# Minibinder mutants against a glutamine amidotransferase domain

The target was the glutamine amidotransferase type-2 domain of glutamine--fructose-6-phosphate aminotransferase [isomerizing] from Nostoc sp.

Target sequence: CGIVGYIGTQAATDILLAGLEKLEYRGYDSAGIATVWEGEINCVRAKGKLHNLRSKLELIETPAQIGIGHTRWATHGKPEEYNAHPHVDTAMPVAVQNGIIENYRELREELKAKGHVFRSETDTEVIPHLIAEILKNFSASSSSSDFLEAVSQAVNRLEGAFALAVVCADYPDELIVVRQQAPLVIGFGQGEFFCASDTPAIVAYTRAVLPLENGEIARLTPL

Starting binder: ARMELNRGEGNLLLVIDPFDRRFRIVFYALSGATLEAEFSFDGSPLDGESELDESYLEFFSPAAQRHFRALYRAFAPRAKRQRFRFER

The two are predicted to dock like this:
């Protein structure tokens, strides 16, 4: 499984796809990319080889400068498009995750009872729903800290070993990344940040990297 | 571009990446101590140029110290000028 993320001054789609190609030896049976542009999320997922995702992305051109991507490796079970990352609900944050959310069943039932509708069988899907539920407690006039605080509160409720990258249409200039035991690195470019689960995804762009430490959360913005 | 790492956790690493001209790192300790590092890549002067006094790092968590050293290693070789400012 592999994570990529980008926020900066360049169009994100090709950067995310190139990064996933470098991680393909780790993730193989499905892939997806989500970008944020003008208050909307474009999420494209495909089962099978990364070529299938690329073909779908050629039908959608976007100038979005922020996005996340994921590949899932194919050692167990059949690839299913609905289980590919990123996981999304229509008005919600979008997340990609490497690792295991051990208490996802309890969280899923709690969130279903509050009206959330789940579209996949993955443990990862609880993350965007939980963040969205927490965001309901914030004022309608969002502050620059609300998204980071909501992700932090959600992570405190997650049990397990994971790494995350999260974006949200309501916070179009923010990429939040989290390491809880699973590896994640941040790369530094000119007016831009990369994130990846492994450095091969970003070394073509920069060798200036900062590995996150266990338990760390970072908010990345273009300004 | 701007990164805020571990905001509110006792050590905040704030990295501001002003393109190819300068790079600025600010650490905030829970105690209120701060360490700012700035690097000039184009040779423009920095106010208060100085050398790093590594004893300043002792006010920051081991993770913050590792982050500072990683960023210093990545950016200091490119720098033509540098400045460090510590406040307790």
């Amino acid at each position: 499984c592999g994570i990529v993320g980008y926020i900066g001054t360049q169009a994100a789609t090709d950067i995310l796809l190139a990064g996933l190609e470098k991680l393909e030896y780790r993730g193989y049976d499905s892939a997806g990319i989500a970008t944020v542009w003008e208050g909307e999320i474009n999420c494209v997922r495909a089962k099978g080889k990364l070529h299938n995702l690329r073909s779908k992305l050629e039908l959608i051109e976007t100038p979005a400068q922020i996005g996340i991507g994921h590949t899932r490796w194919a050692t167990h079970g059949k690839p299913e498009e609905y289980n590919a990352h990123p996981h999304v609900d229509t008005a919600m944050p979008v997340a990609v995750q490497n690792g295991i959310i051990e208490n996802y069943r309890e969280l899923r039932e709690e969130l279903k009872a509050k009206g959330h509708v789940f579209r996949s069988e993955t443990d990862t899907e609880v993350i965007p729903h939980l963040i969205a539920e927490i965001l309901k407690n914030f004022s309608a006039s969002s502050s620059s800290s609300d998204f980071l605080e909501a992700v932090s509160q959600a992570v405190n409720r997650l049990e397990g070993a994971f790494a995350l990258a999260v974006v949200c249409a309501d916070y179009p200039d923010e990429l939040i990344v989290v390491r809880q035991q699973a590896p994640l690195v941040i790369g530094f470019g000119q007016g831009e940040f990369f994130c990846a689960s492994d450095t091969p995804a970003i070394v073509a762009y920069t060798r200036a990297v900062l590995p996150l430490e266990n338990g760390e959360i970072a908010r990345l913005t273009p300004l | 571009a701007r990164m805020e790492l571990n905001r509110g956790e006792g050590n905040l690493l704030l990295v501001i990446d002003p393109f190819d001209r300068r790079f600025r790192i600010v650490f905030y300790a829970l105690s209120g101590a701060t360490l700012e590092a700035e690097f000039s890549f184009d040779g423009s002067p920095l106010d208060g140029e100085s050398e790093l006094d590594e004893s300043y790092l002792e006010f920051f968590s081991p993770a913050a110290q590792r982050h500072f050293r990683a960023l210093y290693r990545a950016f200091a070789p490119r720098a033509k000028r540098q400045r460090f400012r510590f406040e307790r």

All structures and binding effects here were computed rather than measured, and they may be mistaken.

## 1. Asn6Arg

The binder mutant Asn6Arg was predicted to bind about as tightly as its parent, the starting design. In the binder's first strand, Asn6 had hydrogen-bonded to target Glu216. Arginine instead lay against target Leu148 and Ile217 and formed a salt bridge with Glu149, while the backbone hydrogen bond to Ile217 survived. One polar contact seemed to offset the other, and the mutation was not kept.

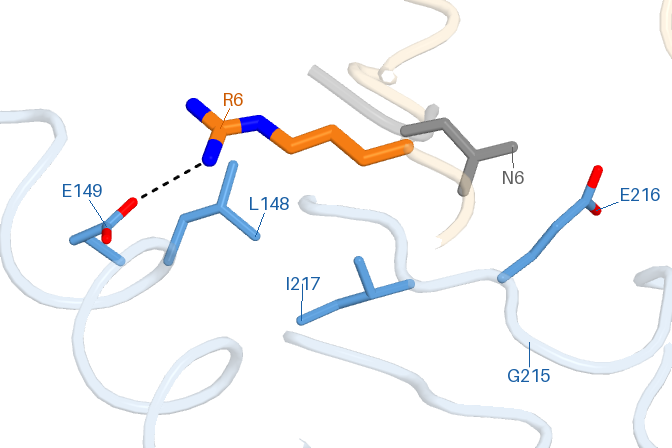
Asn6Arg, with the old side chain in gray, the new one in orange, and target residues including Leu148, Glu149 and Glu216 in blue. The close-ups each come from a single predicted structure, whose polar contacts are dashed; the discussion ignores those that don't recur across predictions.

## 2. Glu4Trp

Glu4Trp left predicted binding essentially unchanged. This first-strand position lost its salt bridge to target Arg219 but retained the backbone hydrogen bond. New contacts elsewhere, including binder Leu14 and Ile16 against target Phe188 and Phe193 respectively, may have compensated. Glutamate stayed.

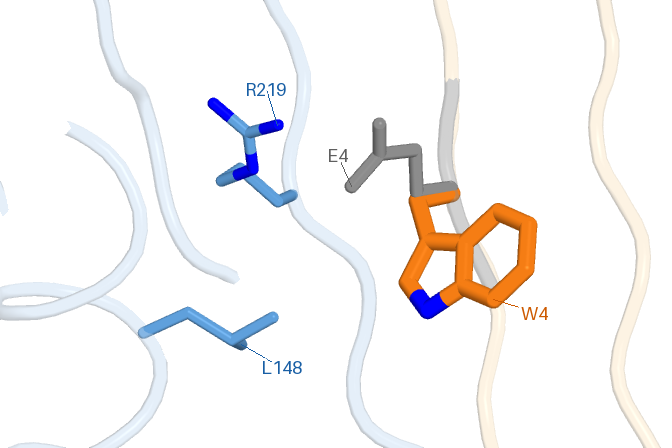
Glu4Trp beside target Leu148 and Arg219.

## 3. Phe19Tyr + Ala74Trp

By the model, Phe19Tyr + Ala74Trp was about as likely to bind as the parent. Position 19, in the binder's second strand, let go of target Gly191. In the second helix, the larger Trp74 reached target Arg207 as well as Ala208, but neighboring binder Phe75 lost target Phe188. The added bulk apparently just redistributed contacts, and neither mutation was retained.

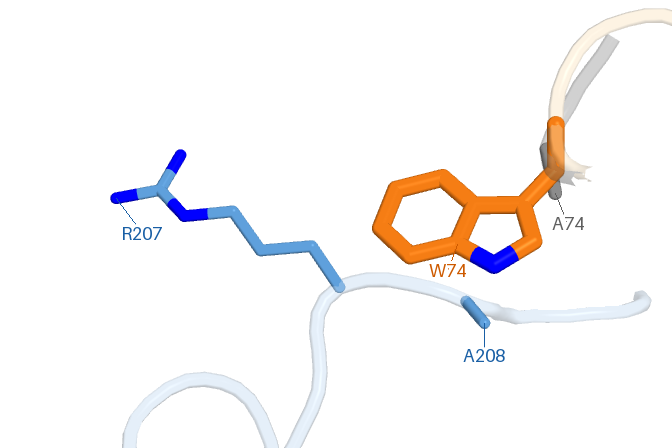
Ala74Trp with target Arg207 and Ala208.

## 4. Arg2Asn + Leu5Val + Phe75Ser

Arg2Asn + Leu5Val + Phe75Ser was predicted to bind more weakly and was dropped. The binder took a different pose, with position 2 pairing its backbone with target Pro222 instead of Thr221. Binder Leu5 had rested on target Glu216 and Ala218, and binder Phe75 on target Phe188 and Ala208; neither smaller replacement held a lasting contact. Lost nonpolar packing was a plausible cause, though the three effects could not be separated.

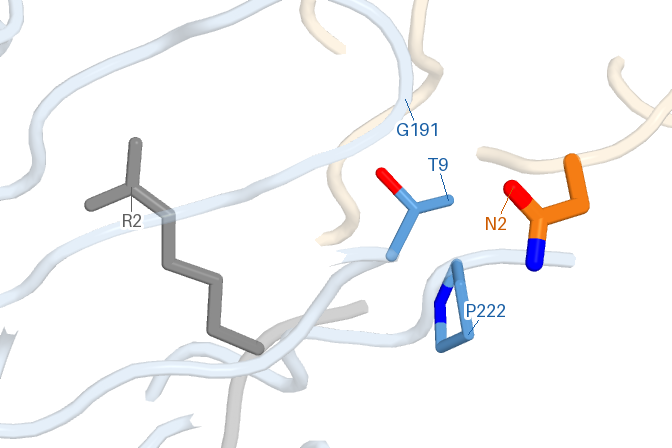
Arg2Asn near target Thr9, Gly191 and Pro222, with the parent superimposed on the mutant's pose.

## 5. Glu4Ser + Asn6His + Ala63Lys

With Glu4Ser + Asn6His + Ala63Lys, the design was far less likely to bind, by the model, and the parent stood. No reliable pose emerged, so only the old contacts offered clues. The mutations removed the side chains that had formed a salt bridge with target Arg219 and a hydrogen bond with Glu216, and replaced a small helix residue touching target Glu213. Changes at binder positions 4 and 6 had been tolerated singly, so the particular replacements or their combination may have mattered.

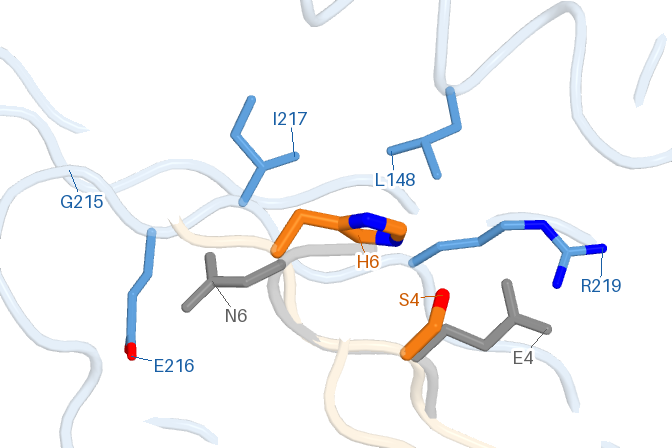
Asn6His and Glu4Ser with target Leu148, Glu216, Ile217 and Arg219.

## 6. Ala1Asn + Asn6Tyr

The model rated Ala1Asn + Asn6Tyr much less likely to bind, and it was discarded. In the parent, binder Ala1 had nestled among target Gly191, Phe193 and Pro222, while binder Asn6 had bonded to target Glu216. Altering both ends of the first strand may have upset its pairing with the target, but the mutant's placement was too uncertain to tell.

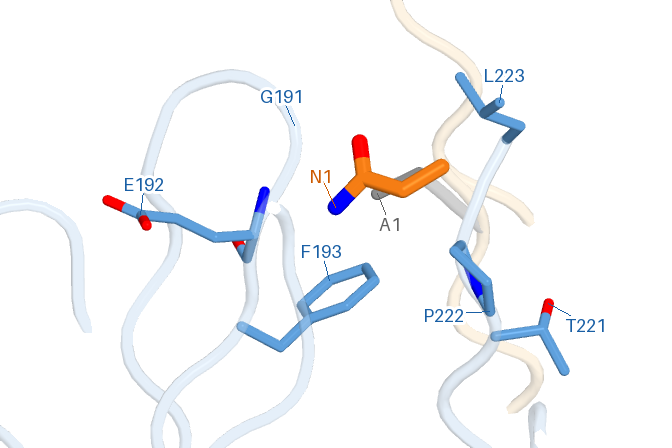
Ala1Asn among target Gly191, Phe193 and Pro222.

## 7. Ala1Met + Leu5Ile + Asp20Pro

Ala1Met + Leu5Ile + Asp20Pro was probably less likely to bind, by the model, and was not adopted. Binder Met1 reached target Phe188 and kept Phe193, but left Gly191 and Pro222. Binder Ile5 lost target Ala218, while the loop proline touched target Gln190 as aspartate had. Binder Arg2 also lost its backbone pairing with target Thr221, and binder Met3 came off target Ile186 and Phe188, suggesting a poorly seated first strand.

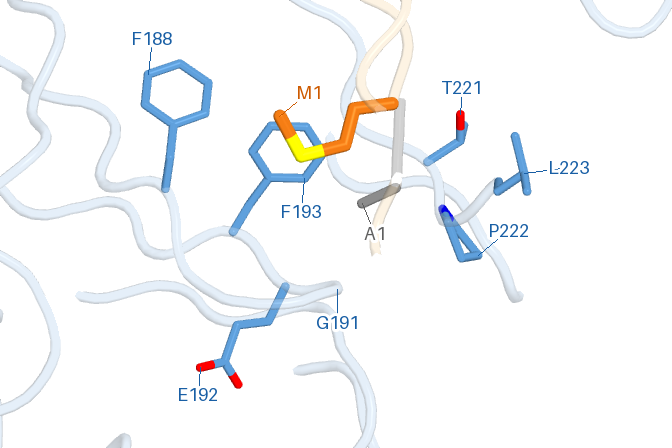
Ala1Met with target Phe188, Gly191, Phe193 and Pro222.

## 8. Leu5Ile

On its own, Leu5Ile was predicted to bind more weakly than the parent. Isoleucine again kept target Glu216 but lost Ala218, and binder Ala63 and His67 parted from target Glu213. Since the two side chains are equal in size and similarly hydrophobic, shape was the likely issue: branching next to the backbone seemed to fit this site less well. Leucine was retained.

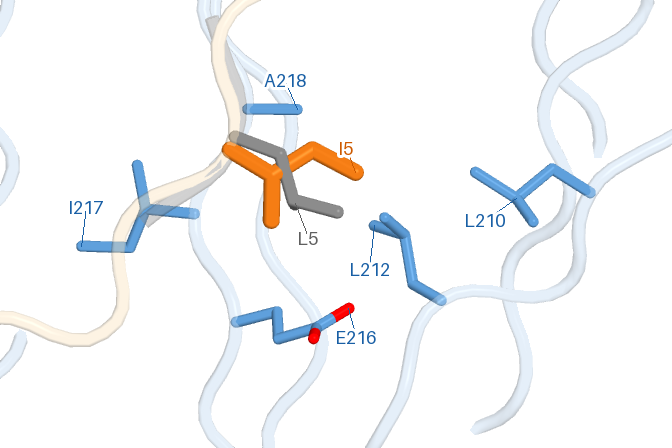
Leu5Ile near target Leu210, Leu212, Glu216 and Ala218.

## 9. Ala1Ile + Asp17Gln + His67Asn

Modelled binding became far less likely with Ala1Ile + Asp17Gln + His67Asn, so the parent remained. The mutant could not be placed with confidence. In the parent's second helix, His67 had lain against target Leu210, Glu213 and Glu216 and hydrogen-bonded to the last, whereas binder Asp17 had only grazed the target. A shorter residue at 67 or a branched one in Ala1's niche could have been responsible, but neither was tested alone.

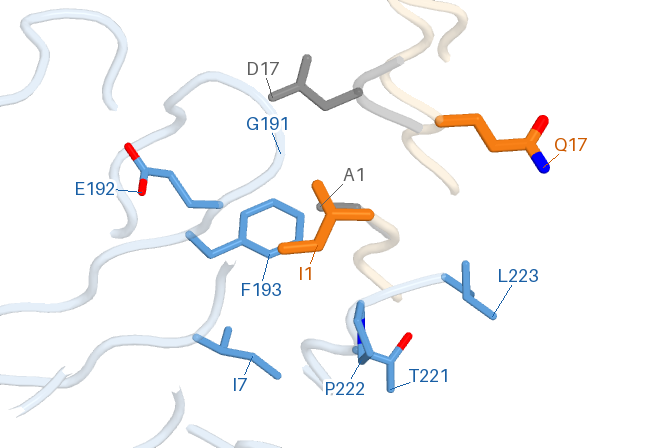
Ala1Ile and Asp17Gln with target Gly191, Phe193, Pro222 and Leu223.

## 10. Arg7Asp

Arg7Asp was predicted to bind far more tightly and became the parent. In the loop after the binder's first strand, Arg7 had touched target Leu148 but also held a positive charge close to target Arg219. Aspartate merely brushed target Gly215 and Glu216, so relief of repulsion seemed a better explanation than any contact of its own. Backbone hydrogen bonds also appeared from binder Gly8 to target Gly215 and from binder Pro18 to target Gly191, and that proline settled against target Phe193.

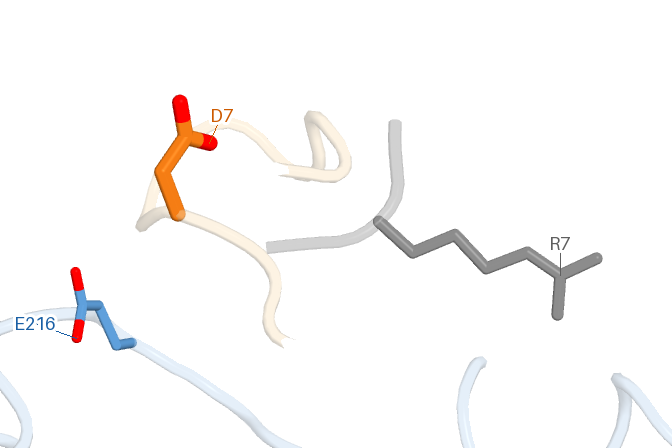
Arg7Asp near target Glu216, with the earlier binder superimposed on the mutant's pose.

## 11. Ala1Ser + Asp20Thr

Against the new parent, Ala1Ser + Asp20Thr was expected to bind more weakly and was set aside. Binder Ala1 had packed only against target Phe193 in this parent; serine added Gly191 and Pro222, with a backbone bond to the latter. Binder position 20 remained peripheral. These local contacts did not explain the decline, though losses elsewhere might have: binder Met3 left target Ala218, binder Ile16 left target Phe188, and the backbone bond to target Gly215 disappeared.

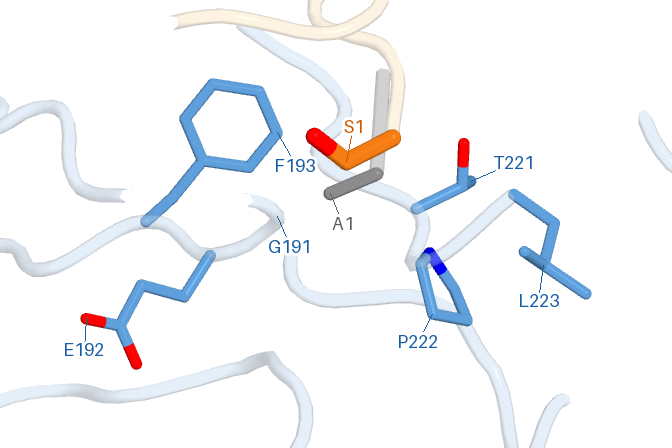
Ala1Ser beside target Gly191, Phe193 and Pro222.

## 12. Pro18Leu + Asp20Pro + Ala70Thr

Slightly tighter binding was predicted for Pro18Leu + Asp20Pro + Ala70Thr, and all three were carried forward. In the binder's second strand, Leu18 gave up the backbone bond to target Gly191 but spread across Phe188, Gly191, Glu192 and Phe193. In the second helix, Thr70 rested on target Leu210, which alanine had scarcely reached, while binder Pro20 made little contact. Fuller coverage of nonpolar surface may have helped, although no single mutation could be credited.

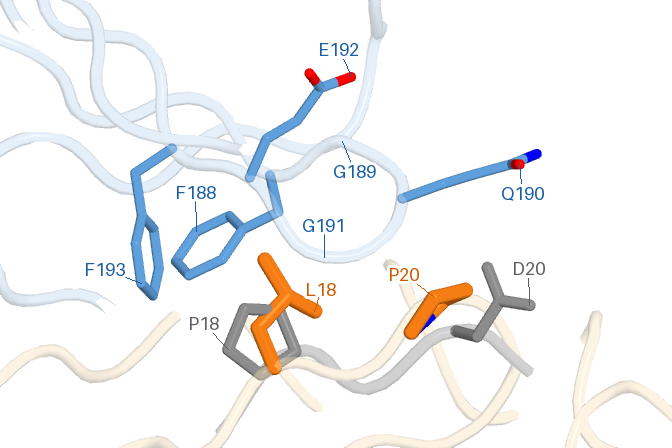
Pro18Leu and Asp20Pro along the target segment from Phe188 to Phe193.

## 13. Asn6Phe + Phe23Leu

Asn6Phe + Phe23Leu was predicted to bind a little more tightly and took over as the parent. Binder Phe6 preserved the backbone bond to target Ile217 and added packing against Leu148, a suitable partner for a nonpolar ring. In the binder's third strand, Leu23 lost the contact that phenylalanine had made with target Phe188. The new packing, along with a backbone bond from binder Phe19 to target Gly191, may have narrowly outweighed this and the loss of the bond to target Gly215.

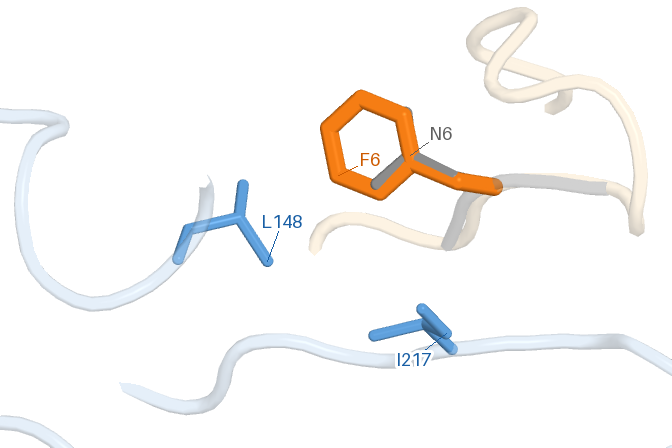
Asn6Phe with target Leu148 and Ile217.

## 14. Ala1Met

Ala1Met alone made no appreciable difference to predicted binding. Methionine extended the packing from target Phe193 to Ile7, Gly191, Thr221 and Pro222, but binder positions 1 and 19 both lost their backbone bonds to target Gly191. The exchange appeared to be even, and alanine stayed.

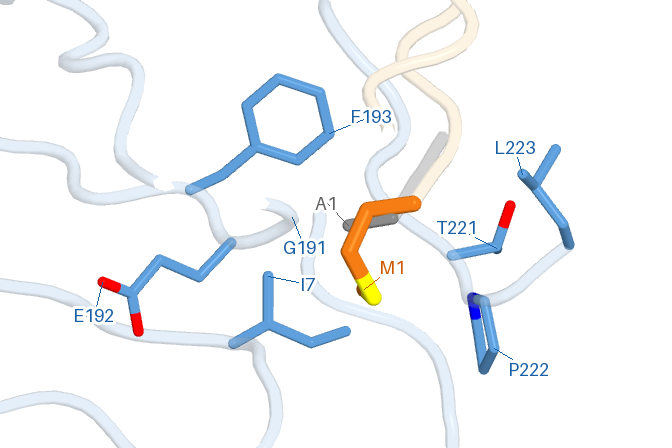
Ala1Met among target Ile7, Gly191, Phe193, Thr221 and Pro222.

## 15. Leu13Asn

The Leu13Asn mutant was about as likely to bind as the parent, by the model, and was not kept. Both side chains at this second-strand position only skimmed target Glu216, which probably explained why a switch from nonpolar to polar mattered so little.

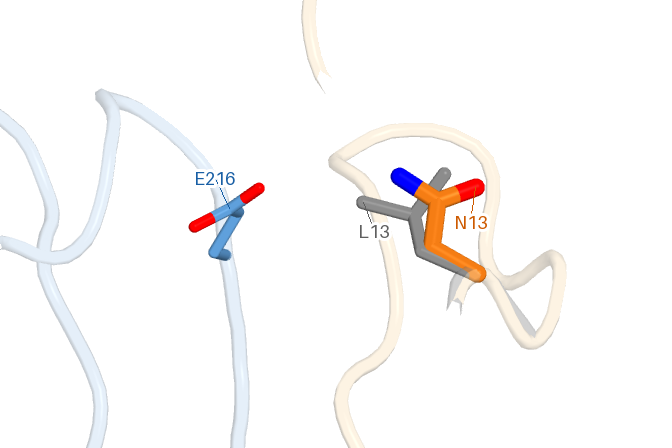
Leu13Asn near target Glu216.

## 16. Leu5Trp + Pro20Tyr + Phe75Trp

Leu5Trp + Pro20Tyr + Phe75Trp was computed to bind more weakly, leaving the parent in place. Binder Trp5 lost target Ala218 but reached Ile186, Leu210, Pro211 and Leu212 and hydrogen-bonded to Glu216. Binder Tyr20 added a hydrogen bond to target Gln190, and binder Trp75 kept phenylalanine's partners. Meanwhile, binder Leu18 withdrew from target Gly191 and Glu192. The contacts gave no clear explanation, although every replacement of Leu5 had lost Ala218.

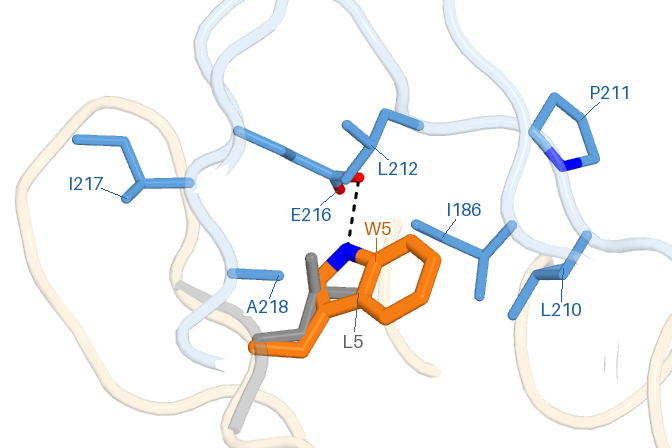
Leu5Trp with target Ile186, Leu210, Leu212, Glu216 and Ala218.

## 17. Leu71Gly

Predicted binding held roughly steady with Leu71Gly. Glycine removed this second-helix position's packing against target Phe188 and Leu210, and binder Thr70 also lost Leu210, while binder Ala74 regained target Ala208. The contacts did not account for such tolerance, particularly as glycine tends to destabilize helices. The parent was retained.

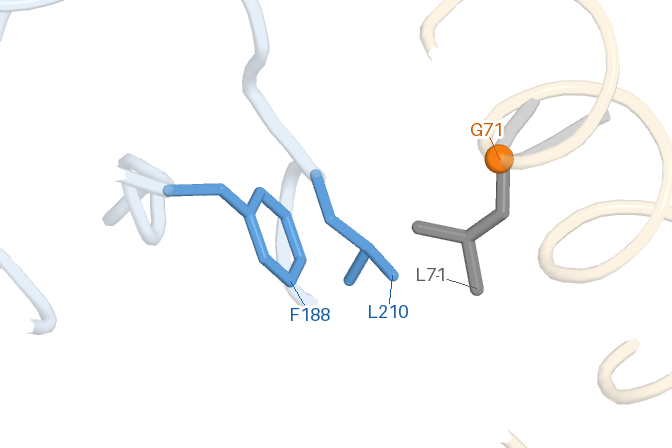
Leu71Gly opposite target Phe188 and Leu210.

## The final design and the target's preferences

The best design overall was mutant 13, which carried Asn6Phe + Arg7Asp + Pro18Leu + Asp20Pro + Phe23Leu + Ala70Thr. It was predicted to bind far more tightly than the starting binder, and its interface was modelled with confidence.

Final binder: ARMELFDGEGNLLLVIDLFPRRLRIVFYALSGATLEAEFSFDGSPLDGESELDESYLEFFSPAAQRHFRTLYRAFAPRAKRQRFRFER

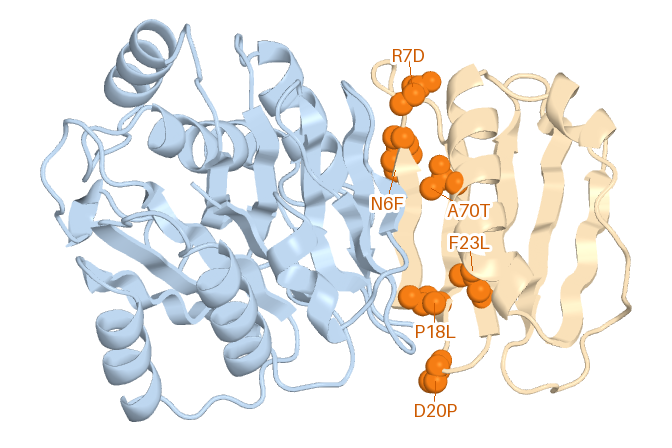
The whole final complex, with the target in pale blue, the binder in pale orange, and side chains that differ from the start as orange spheres.

The predictions favored a binder whose first strand paired with the target's, with backbone bonds from binder positions 2, 4 and 6 to target Thr221, Arg219 and Ile217. Between these, the nonpolar binder Met3 covered target Ile186, Phe193, Ala218 and Leu220, and binder Leu5 fitted against target Glu216 and Ala218. The clearest preference was for aspartate over arginine at binder position 7, probably because it removed a positive charge near target Arg219.

Around that strand, the model favored mostly nonpolar packing: binder Phe6 on target Leu148, binder Ile16 and Leu18 on target Phe188 and Phe193, and binder Thr70 on target Leu210. The gains involving positions 6, 18 and 70 were slight and came only in combinations. The binder's second helix also supplied an aromatic Phe75 against target Phe188 and Ala208, a positive Arg66 for target Glu213, and a hydrogen-bonding His67 for target Glu216, though none was tested alone. Binder positions 4, 13 and 71 each tolerated a drastic substitution.

The predictions argued against arginine at binder position 7 and isoleucine at 5 and, less directly, against valine or tryptophan at 5 or small polar residues at 67 and 75. Extra bulk alone was not reliably rewarded, and they favored packing that left the strand pairing and the fit of Leu5 intact.